Biochemist: The starting design is a 78-residue minibinder with this sequence: MSRLSGEEQEELMRLALRALRRFFKEFGIDLRDLNPKEKRAIARAIVFKQPGFDLTPKDIVAFGDRLLEAAEREQRAQ

Its target is the putative esterase F42H10.6 from Rhabditida: MVGHSESSTDAVIEPTSEELLAEQVRVFNKMKGSTNFNRVAEDVYPVEVTKSKLVCEMVVQHQHLNSKGTLHGGQTATLTDVITARAVGVTVKDKGMASVELAVSYLLPVKVGDVLEITAHVLKVGRTMAFTDCEFRRKSDGKMSAKGKHTLAFLPNQPGISVENGTQF

Computed backbone of the complex, before any changes:
């Protein structure tokens, strides 16, 4: 027989990108009603998920703006925090996480009505820490508006985020 | 395909179209000024935001496309 059925036997079945995306849609859907600070990400929705990458989109609205009428730098920093942590949480589900370092470089202004593409990369998952970055791009012209970095420590005696029963926030 | 009933789908589309009209009015945005990627992203974001619907990723894409079609029909009718 042709050896094209490499995952059809007793091997552990890895989730597909489609299945990972469906899980993250459920997770983000639950954030829409959040009463904690994660509500800052309530307007974000995921569009692509793999074990090492989470791509989201957000339409910039008035509540996201600073007093100058452009995207608030704090909004971008919080999205870096939340979305990169979610990216790590795609594969790391049994541990809580705490931020060690959060940094953002602001490159171009973003205005109301702009659509952001937000790409979080999981660069490394070590035993006690995870290292991530995050790119913000305007869909109007494809240019990068901000670049974030987020380093996380795992909390071994605290529950992580579970996708089987929804998000526990 | 979708697990939403026909009644649920009609309700979703009604709410989403209302939300999209409010979005355009509030932000002073004209559909004609948006590229196709922006249009799709906005429509899908509006559909996703509607509470009380159990949407899959395929639902969000499909209902987002339907929302855009309805919005473009309204624009042409004016």
């Amino acid at each position: 027989m042709v050896g094209h059925s490499e995952s059809s036997t007793d091997a552990v079945i890895e989730p597909t990108s489609e299945e990972l995306l469906a899980e993250q849609v459920r997770v983000f859907n639950k954030m829409k009603g959040s009463t904690n600070f994660n509500r800052v990400a309530e307007d974000v929705y995921p569009v692509e998920v793999t074990k090492s990458k989470l791509v989201c989109e957000m339409v910039v609205q008035h509540q996201h703006l600073n007093s100058k009428g452009t995207l608030h730098g704090g909004q971008t920093a919080t999205l870096t925090d939340v979305i990169t942590a979610r990216a790590v949480g795609v594969t790391v589900k049994d541990k809580g996480m705490a931020s060690v370092e959060l940094a953002v470089s602001y490159l171009l202004p973003v205005k109301v009505g702009d659509v952001l593409e937000i790409t979080a990369h999981v660069l490394k998952v070590g035993r006690t820490m995870a290292f991530t970055d995050c790119e913000f791009r305007r869909k109007s012209d494809g240019k990068m508006s901000a670049k974030g970095k987020h380093t996380l420590a795992f909390l071994p005696n605290q529950p992580g985020i579970s996708v089987e029963n929804g998000t526990q926030f | 395909m979708s697990r939403l009933s026909g009644e649920e789908q009609e309700e979703l589309m009604r709410l989403a179209l209302r939300a999209l009209r409010r979005f355009f009015k509030e932000f002073g945005i004209d559909l004609r000024d948006l590229n196709p990627k922006e249009k799709r992203a906005i429509a899908r974001a509006i559909v996703f935001k509607q509470p009380g619907f159990d949407l899959t990723p395929k639902d969000i894409v499909a209902f987002g496309d339907r929302l855009l079609e309805a919005a473009e029909r309204e624009q042409r009718a004016q």

How does it sit?

Structural biologist: All structures and binding effects here are computed, not measured. On the binder's first helix, F23 meets target V59, and F27 lies against target Q61, H62 and V112. On the second, E38, A41 and I42 cover a patch around target V59, V115 and K139, while F48 rests among target F28, N29, K32 and Y45. From the third, P57 and I60 reach the target helix bearing V25.

Biochemist: What does the binder change F27N do?

Structural biologist: Predicted binding is improved, so this becomes the working design. Asparagine gives up the ring's contact with target Q61, keeps V112 and forms a hydrogen bond to H62, while binder F23 picks up Q61. A smaller polar group seems to suit this partly polar patch.

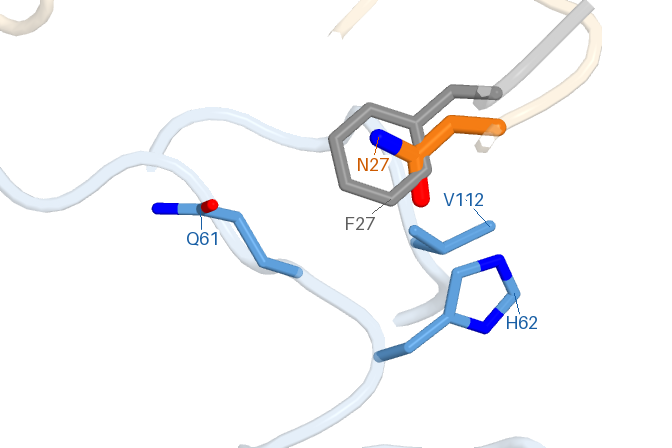
F27N, with the old side chain gray, the new one orange, and target Q61, H62 and V112 blue. Throughout, dashed lines are the polar contacts of just the one model drawn; a bond that most other predictions lack is treated as absent in the text.

Biochemist: And adding A41F with R44L, on the second helix?

Structural biologist: Predicted affinity falls sharply. In the working design, A41 touches target V115 and K139, and R44 leans on target Y45. The variant cannot be placed reliably, so crowding by the new ring is only a guess.

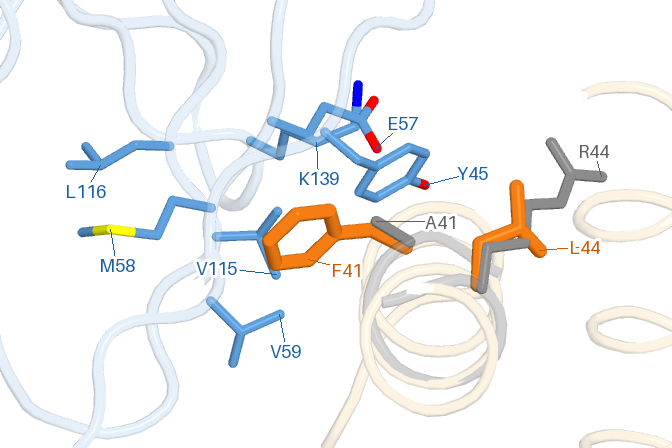
A41F and R44L laid onto the earlier design's pose, near target Y45, E57, V115 and K139.

Biochemist: What about A41Y with Q50K?

Structural biologist: Predicted binding is again greatly reduced, and no trustworthy arrangement emerges. Binder Q50, in a loop, only grazes target K32, so I suspect the bulky tyrosine, though this round cannot separate the two.

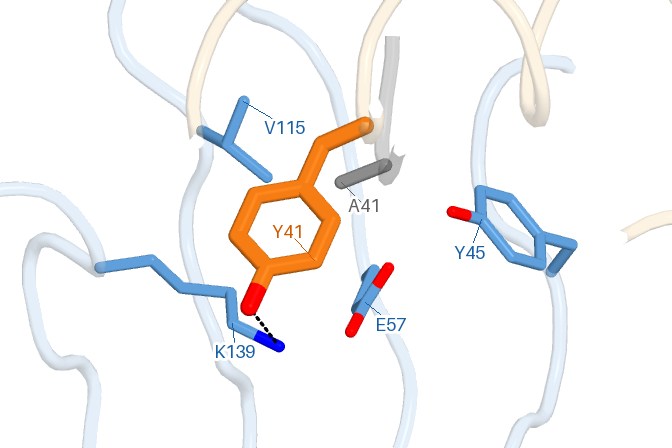
A41Y beside target Y45, E57, V115 and K139.

Biochemist: How do E26N and P57N fare together?

Structural biologist: They reduce predicted binding. Binder position 26 keeps its hydrogen bond to target H62, which uses the backbone. Binder P57 touches target L21, A22 and V25, whereas asparagine reaches only L21, and binder I60 shifts from target V25 to Y45. A polar amide probably matches that nonpolar helix face poorly.

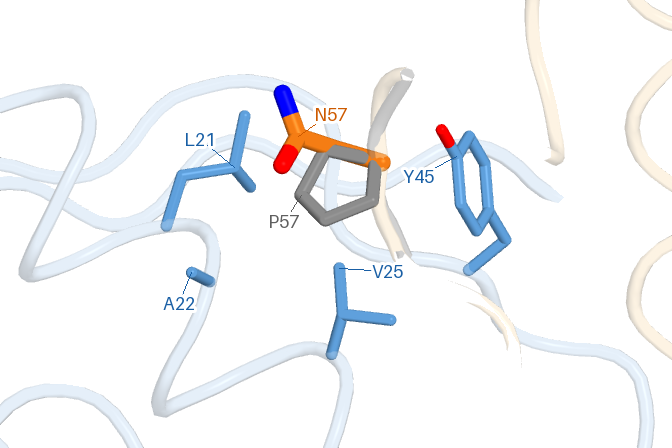
P57N with target L21, A22, V25 and Y45.

Biochemist: Suppose P57I is paired with L55R.

Structural biologist: Predicted affinity drops steeply. Binder L55 normally makes a backbone hydrogen bond from its loop to target N29, but the variant's placement is too uncertain to say what survives. Keeping position 57 nonpolar is not enough in this pairing.

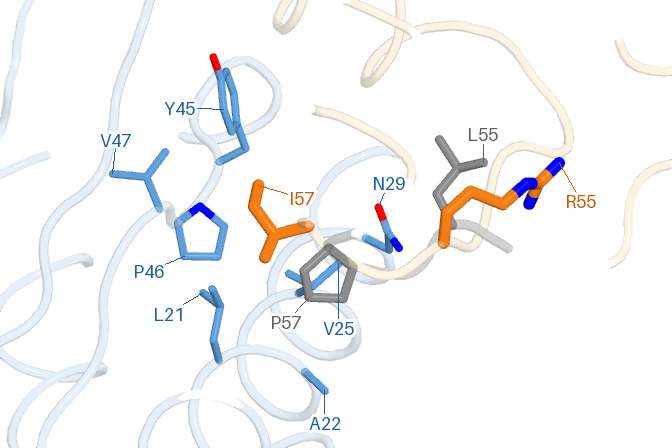
P57I and L55R near target L21, A22, V25 and N29.

Biochemist: What happens with A45P and T56S?

Structural biologist: There is a large fall in predicted affinity, with no dependable model of the complex. Binder A45 ordinarily sits against target Y45, while T56 just brushes target V25. Proline lacks the backbone hydrogen a helix needs, so it may distort the second helix.

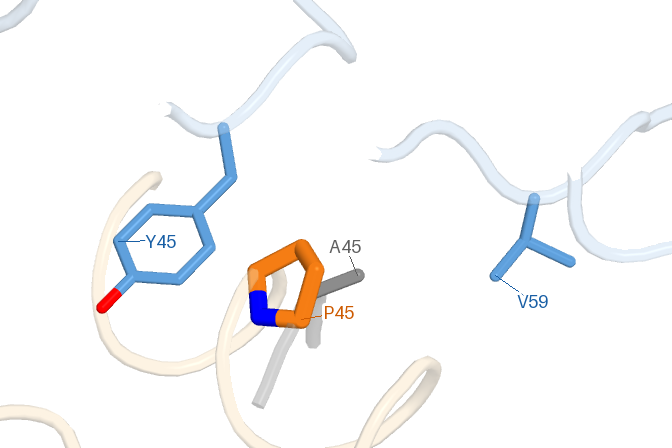
A45P next to target Y45 and V59.

Biochemist: And F48L by itself?

Structural biologist: That alone greatly reduces predicted binding. Phenylalanine spans target F28, N29, K32 and Y45, with a backbone hydrogen bond to K32. The leucine variant has no clear docking position, which suggests that this site needs a broad aromatic surface as well as hydrophobicity.

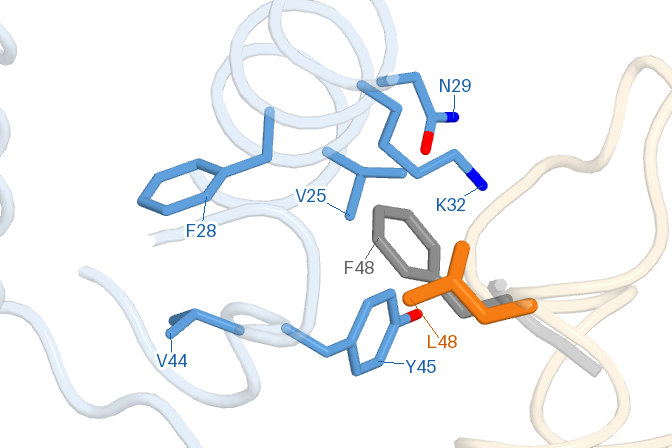
F48L among target F28, N29, K32 and Y45.

Biochemist: How about F48M together with Q50F?

Structural biologist: Predicted affinity falls. Methionine retains the backbone bond to target K32 and touches Y45, but loses the ring's other packing. Binder F50 finds no lasting partner, K49 loses its salt bridge to target D43, and the third helix leaves target V25. This fits an anchoring role for the original ring.

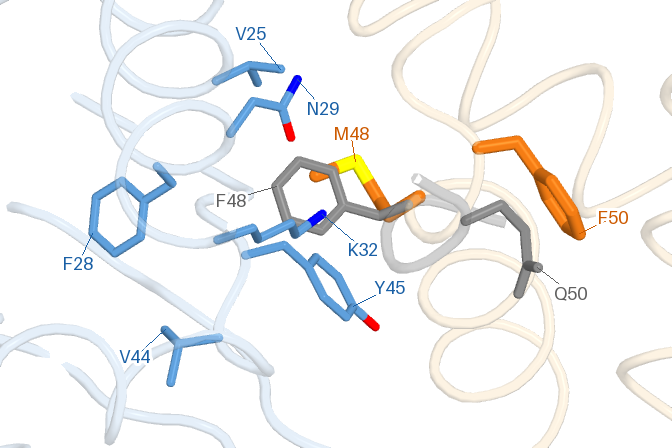
F48M and Q50F with target F28, N29, K32 and Y45.

Biochemist: What comes of N27I with K49L?

Structural biologist: Predicted binding is much reduced. Neither nonpolar replacement can supply what it removes: the hydrogen bond from N27 to target H62, and the salt bridges from K49 to target E42 and D43. Either loss could matter, and the variant's contacts cannot be read reliably.

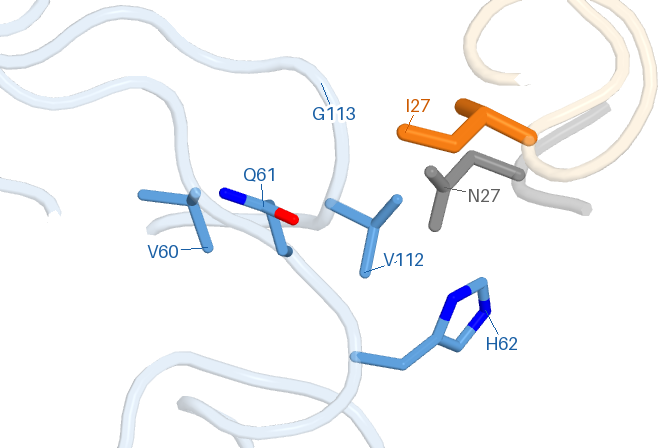
N27I near target Q61, H62 and V112.

Biochemist: How does A41R fare alongside I60L?

Structural biologist: Predicted affinity falls steeply. In the working design, A41 nestles against target V115 and K139, and I60 touches target V25. The variant's position is too uncertain to show new contacts. Arginine may crowd the site or repel target K139, but the reshaped side chain at binder position 60 could also contribute.

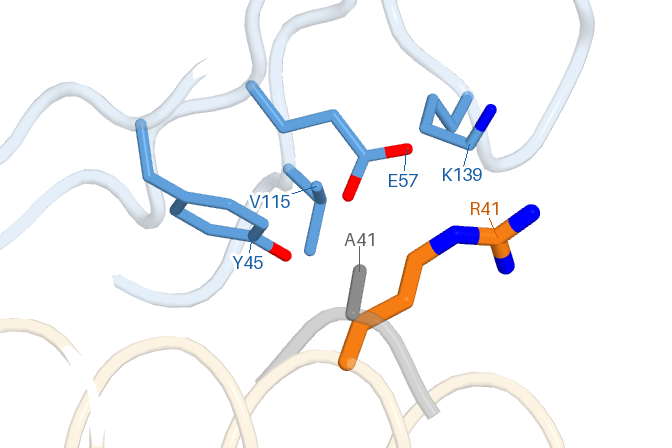
A41R near target Y45, E57, V115 and K139.

Biochemist: What does A41L do alone?

Structural biologist: It lowers predicted affinity a great deal. Leucine still touches target V115 and K139, but binder N35 loses its hydrogen bond to the K139 backbone, and E38 leaves target K139 and S140. Despite gains around binder N27, the extra bulk appears to push neighbors off that target loop.

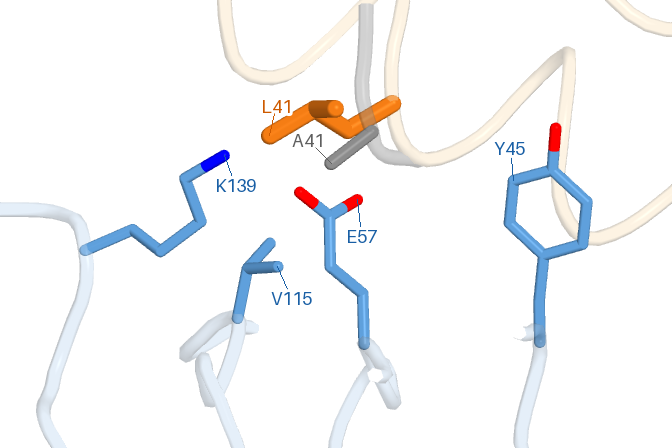
A41L with target Y45, E57, V115 and K139.

Biochemist: And the round with N27Y and A45I?

Structural biologist: Predicted binding is reduced. Tyrosine lies against target Q61, H62 and V112 as the starting phenylalanine does, without asparagine's hydrogen bond. Isoleucine trades target Y45 for E57 and M58, while binder A41 and I42 lose target V115 and V59, respectively. Both changes may contribute.

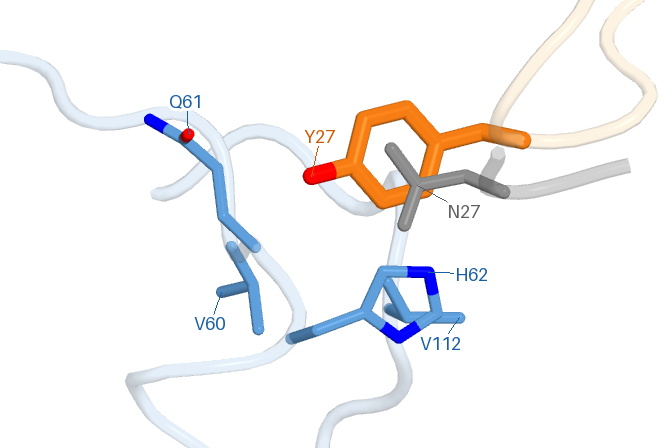
N27Y beside target Q61, H62 and V112.

Biochemist: What about A45K alone?

Structural biologist: Predicted affinity falls a long way. Lysine reaches target V59 and hydrogen-bonds to Q61, but alanine's contact with target Y45 goes, as does that of binder I60 with target V25. A long side chain here probably disturbs how the binder seats.

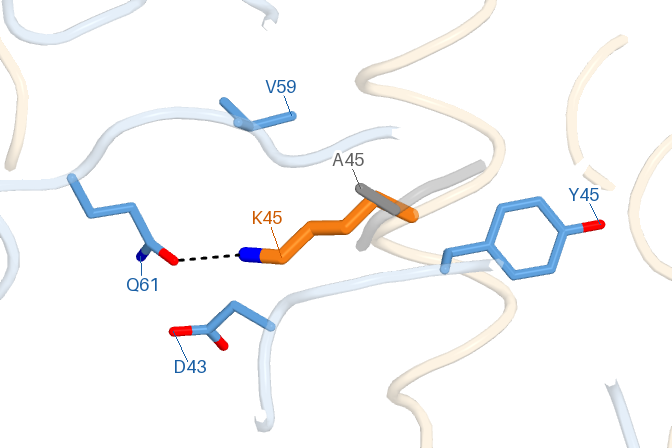
A45K among target D43, Y45, V59 and Q61.

Biochemist: How does N27H compare?

Structural biologist: Predicted binding is essentially unchanged, so the working design keeps asparagine. Histidine contacts target Q61, H62 and V112 without the hydrogen bond. Added packing from its small polar ring may offset that loss.

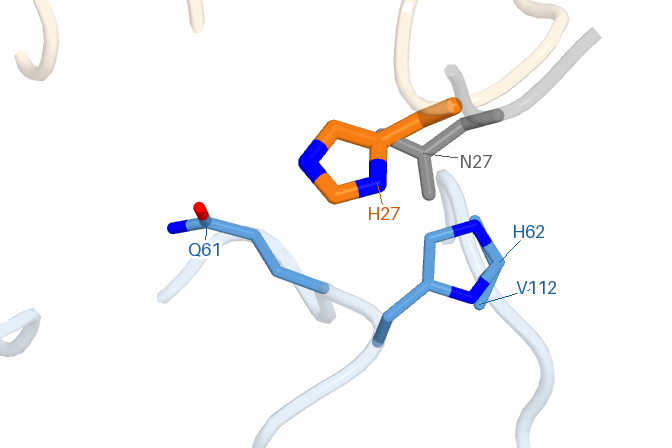
N27H with target Q61, H62 and V112.

Biochemist: What follows from L34K with K37D?

Structural biologist: Predicted affinity rises substantially, and both changes enter the working design. Binder L34 has no stable target contact, whereas lysine reaches from that loop to hydrogen-bond with the backbone of target G113. Binder N27 also gains a bond to the target H62 backbone. Position 37 only skims target K139 before and after, though aspartate may relieve repulsion between like charges. The credit cannot be divided.

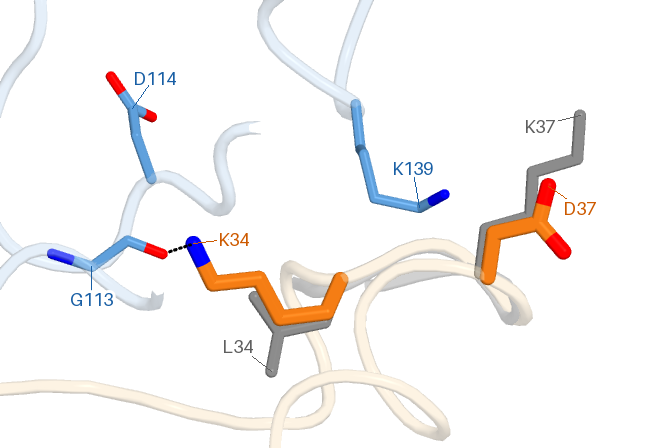
L34K and K37D near target G113, D114 and K139.

Biochemist: And E38L on that background?

Structural biologist: It reduces predicted binding. Glutamate lies along target V115, K139 and S140, while leucine moves to D114 and V115. Binder K34 and N35 both lose their hydrogen bonds to the target backbone, so glutamate may help hold that binder loop in position.

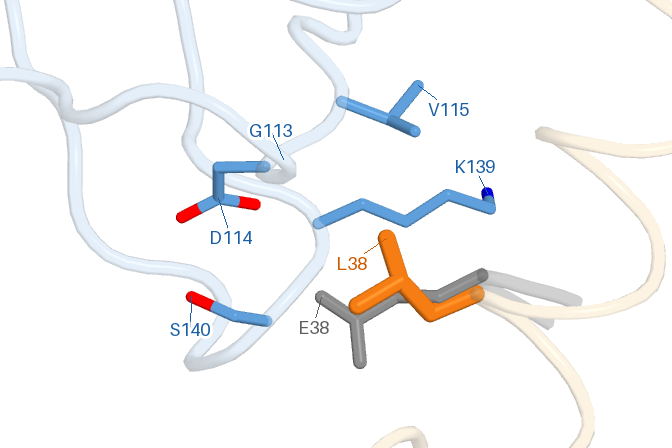
E38L with target D114, V115, K139 and S140.

Biochemist: What about A41Q with K58H?

Structural biologist: Predicted affinity falls sharply. Glutamine adds hydrogen bonds to target Y45 and E57, yet binder N35 loses its bond to target K139, as it does with A41L. On the third helix, histidine forfeits lysine's salt bridge to target E18. The new bonds apparently fail to pay for these losses.

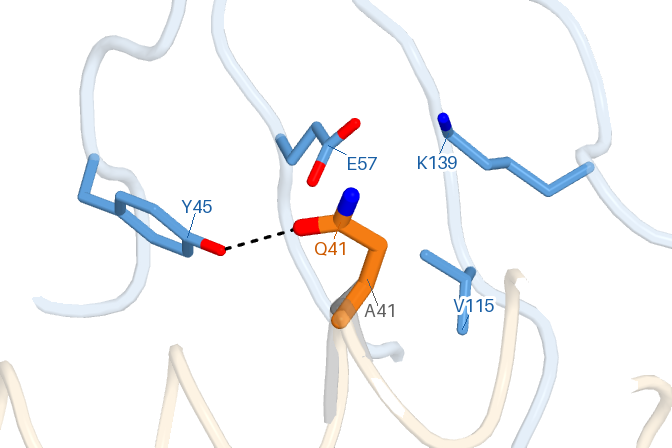
A41Q beside target Y45, E57, V115 and K139.

Biochemist: How do L20A and F23V fare?

Structural biologist: Predicted binding is improved, and both first-helix changes are kept. Position 20 has no consistent target contact either way. Binder F23 rests on target V59 and Q61, whereas valine scarcely reaches Q61, so the contacts do not explain the gain.

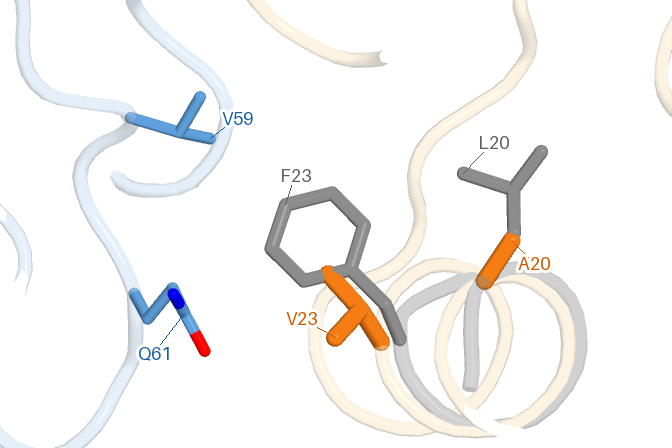
F23V and L20A with target V59 and Q61.

Biochemist: Which design ranks highest overall?

Structural biologist: The one carrying L20A, F23V, F27N, L34K and K37D, whose predicted binding is greatly improved over the start. Its sequence is: MSRLSGEEQEELMRLALRAARRVFKENGIDLRDKNPDEKRAIARAIVFKQPGFDLTPKDIVAFGDRLLEAAEREQRAQ

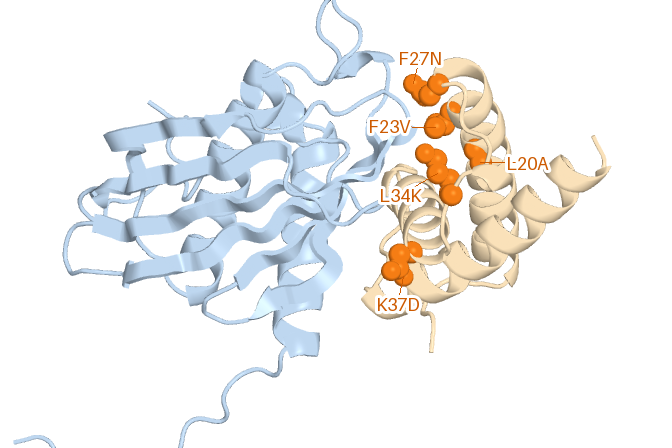
The whole final complex, with the target pale blue, the binder pale orange and side chains that differ from the start as orange spheres.

Biochemist: So what does this target want from a binder?

Structural biologist: The predictions favor phenylalanine at binder position 48, against target F28 and Y45, and alanines at 41 and 45, where the second helix seems to have little room. They also favor keeping P57 and I60 on the nonpolar patch around target V25, and K49 opposite target E42 and D43, though that evidence comes from paired changes.

Along the target's loops, they favor polar binder residues: asparagine or histidine at 27, glutamate at 38, and K34 paired with D37, with K34 and N35 bonding to the target backbone. Smaller side chains at 20 and 23 are favored as a pair.

They argue against bulk at 41 or 45, losing the ring at 48, and leucine at 38. A change that gains contacts locally can still lower predicted affinity when neighboring residues lose theirs.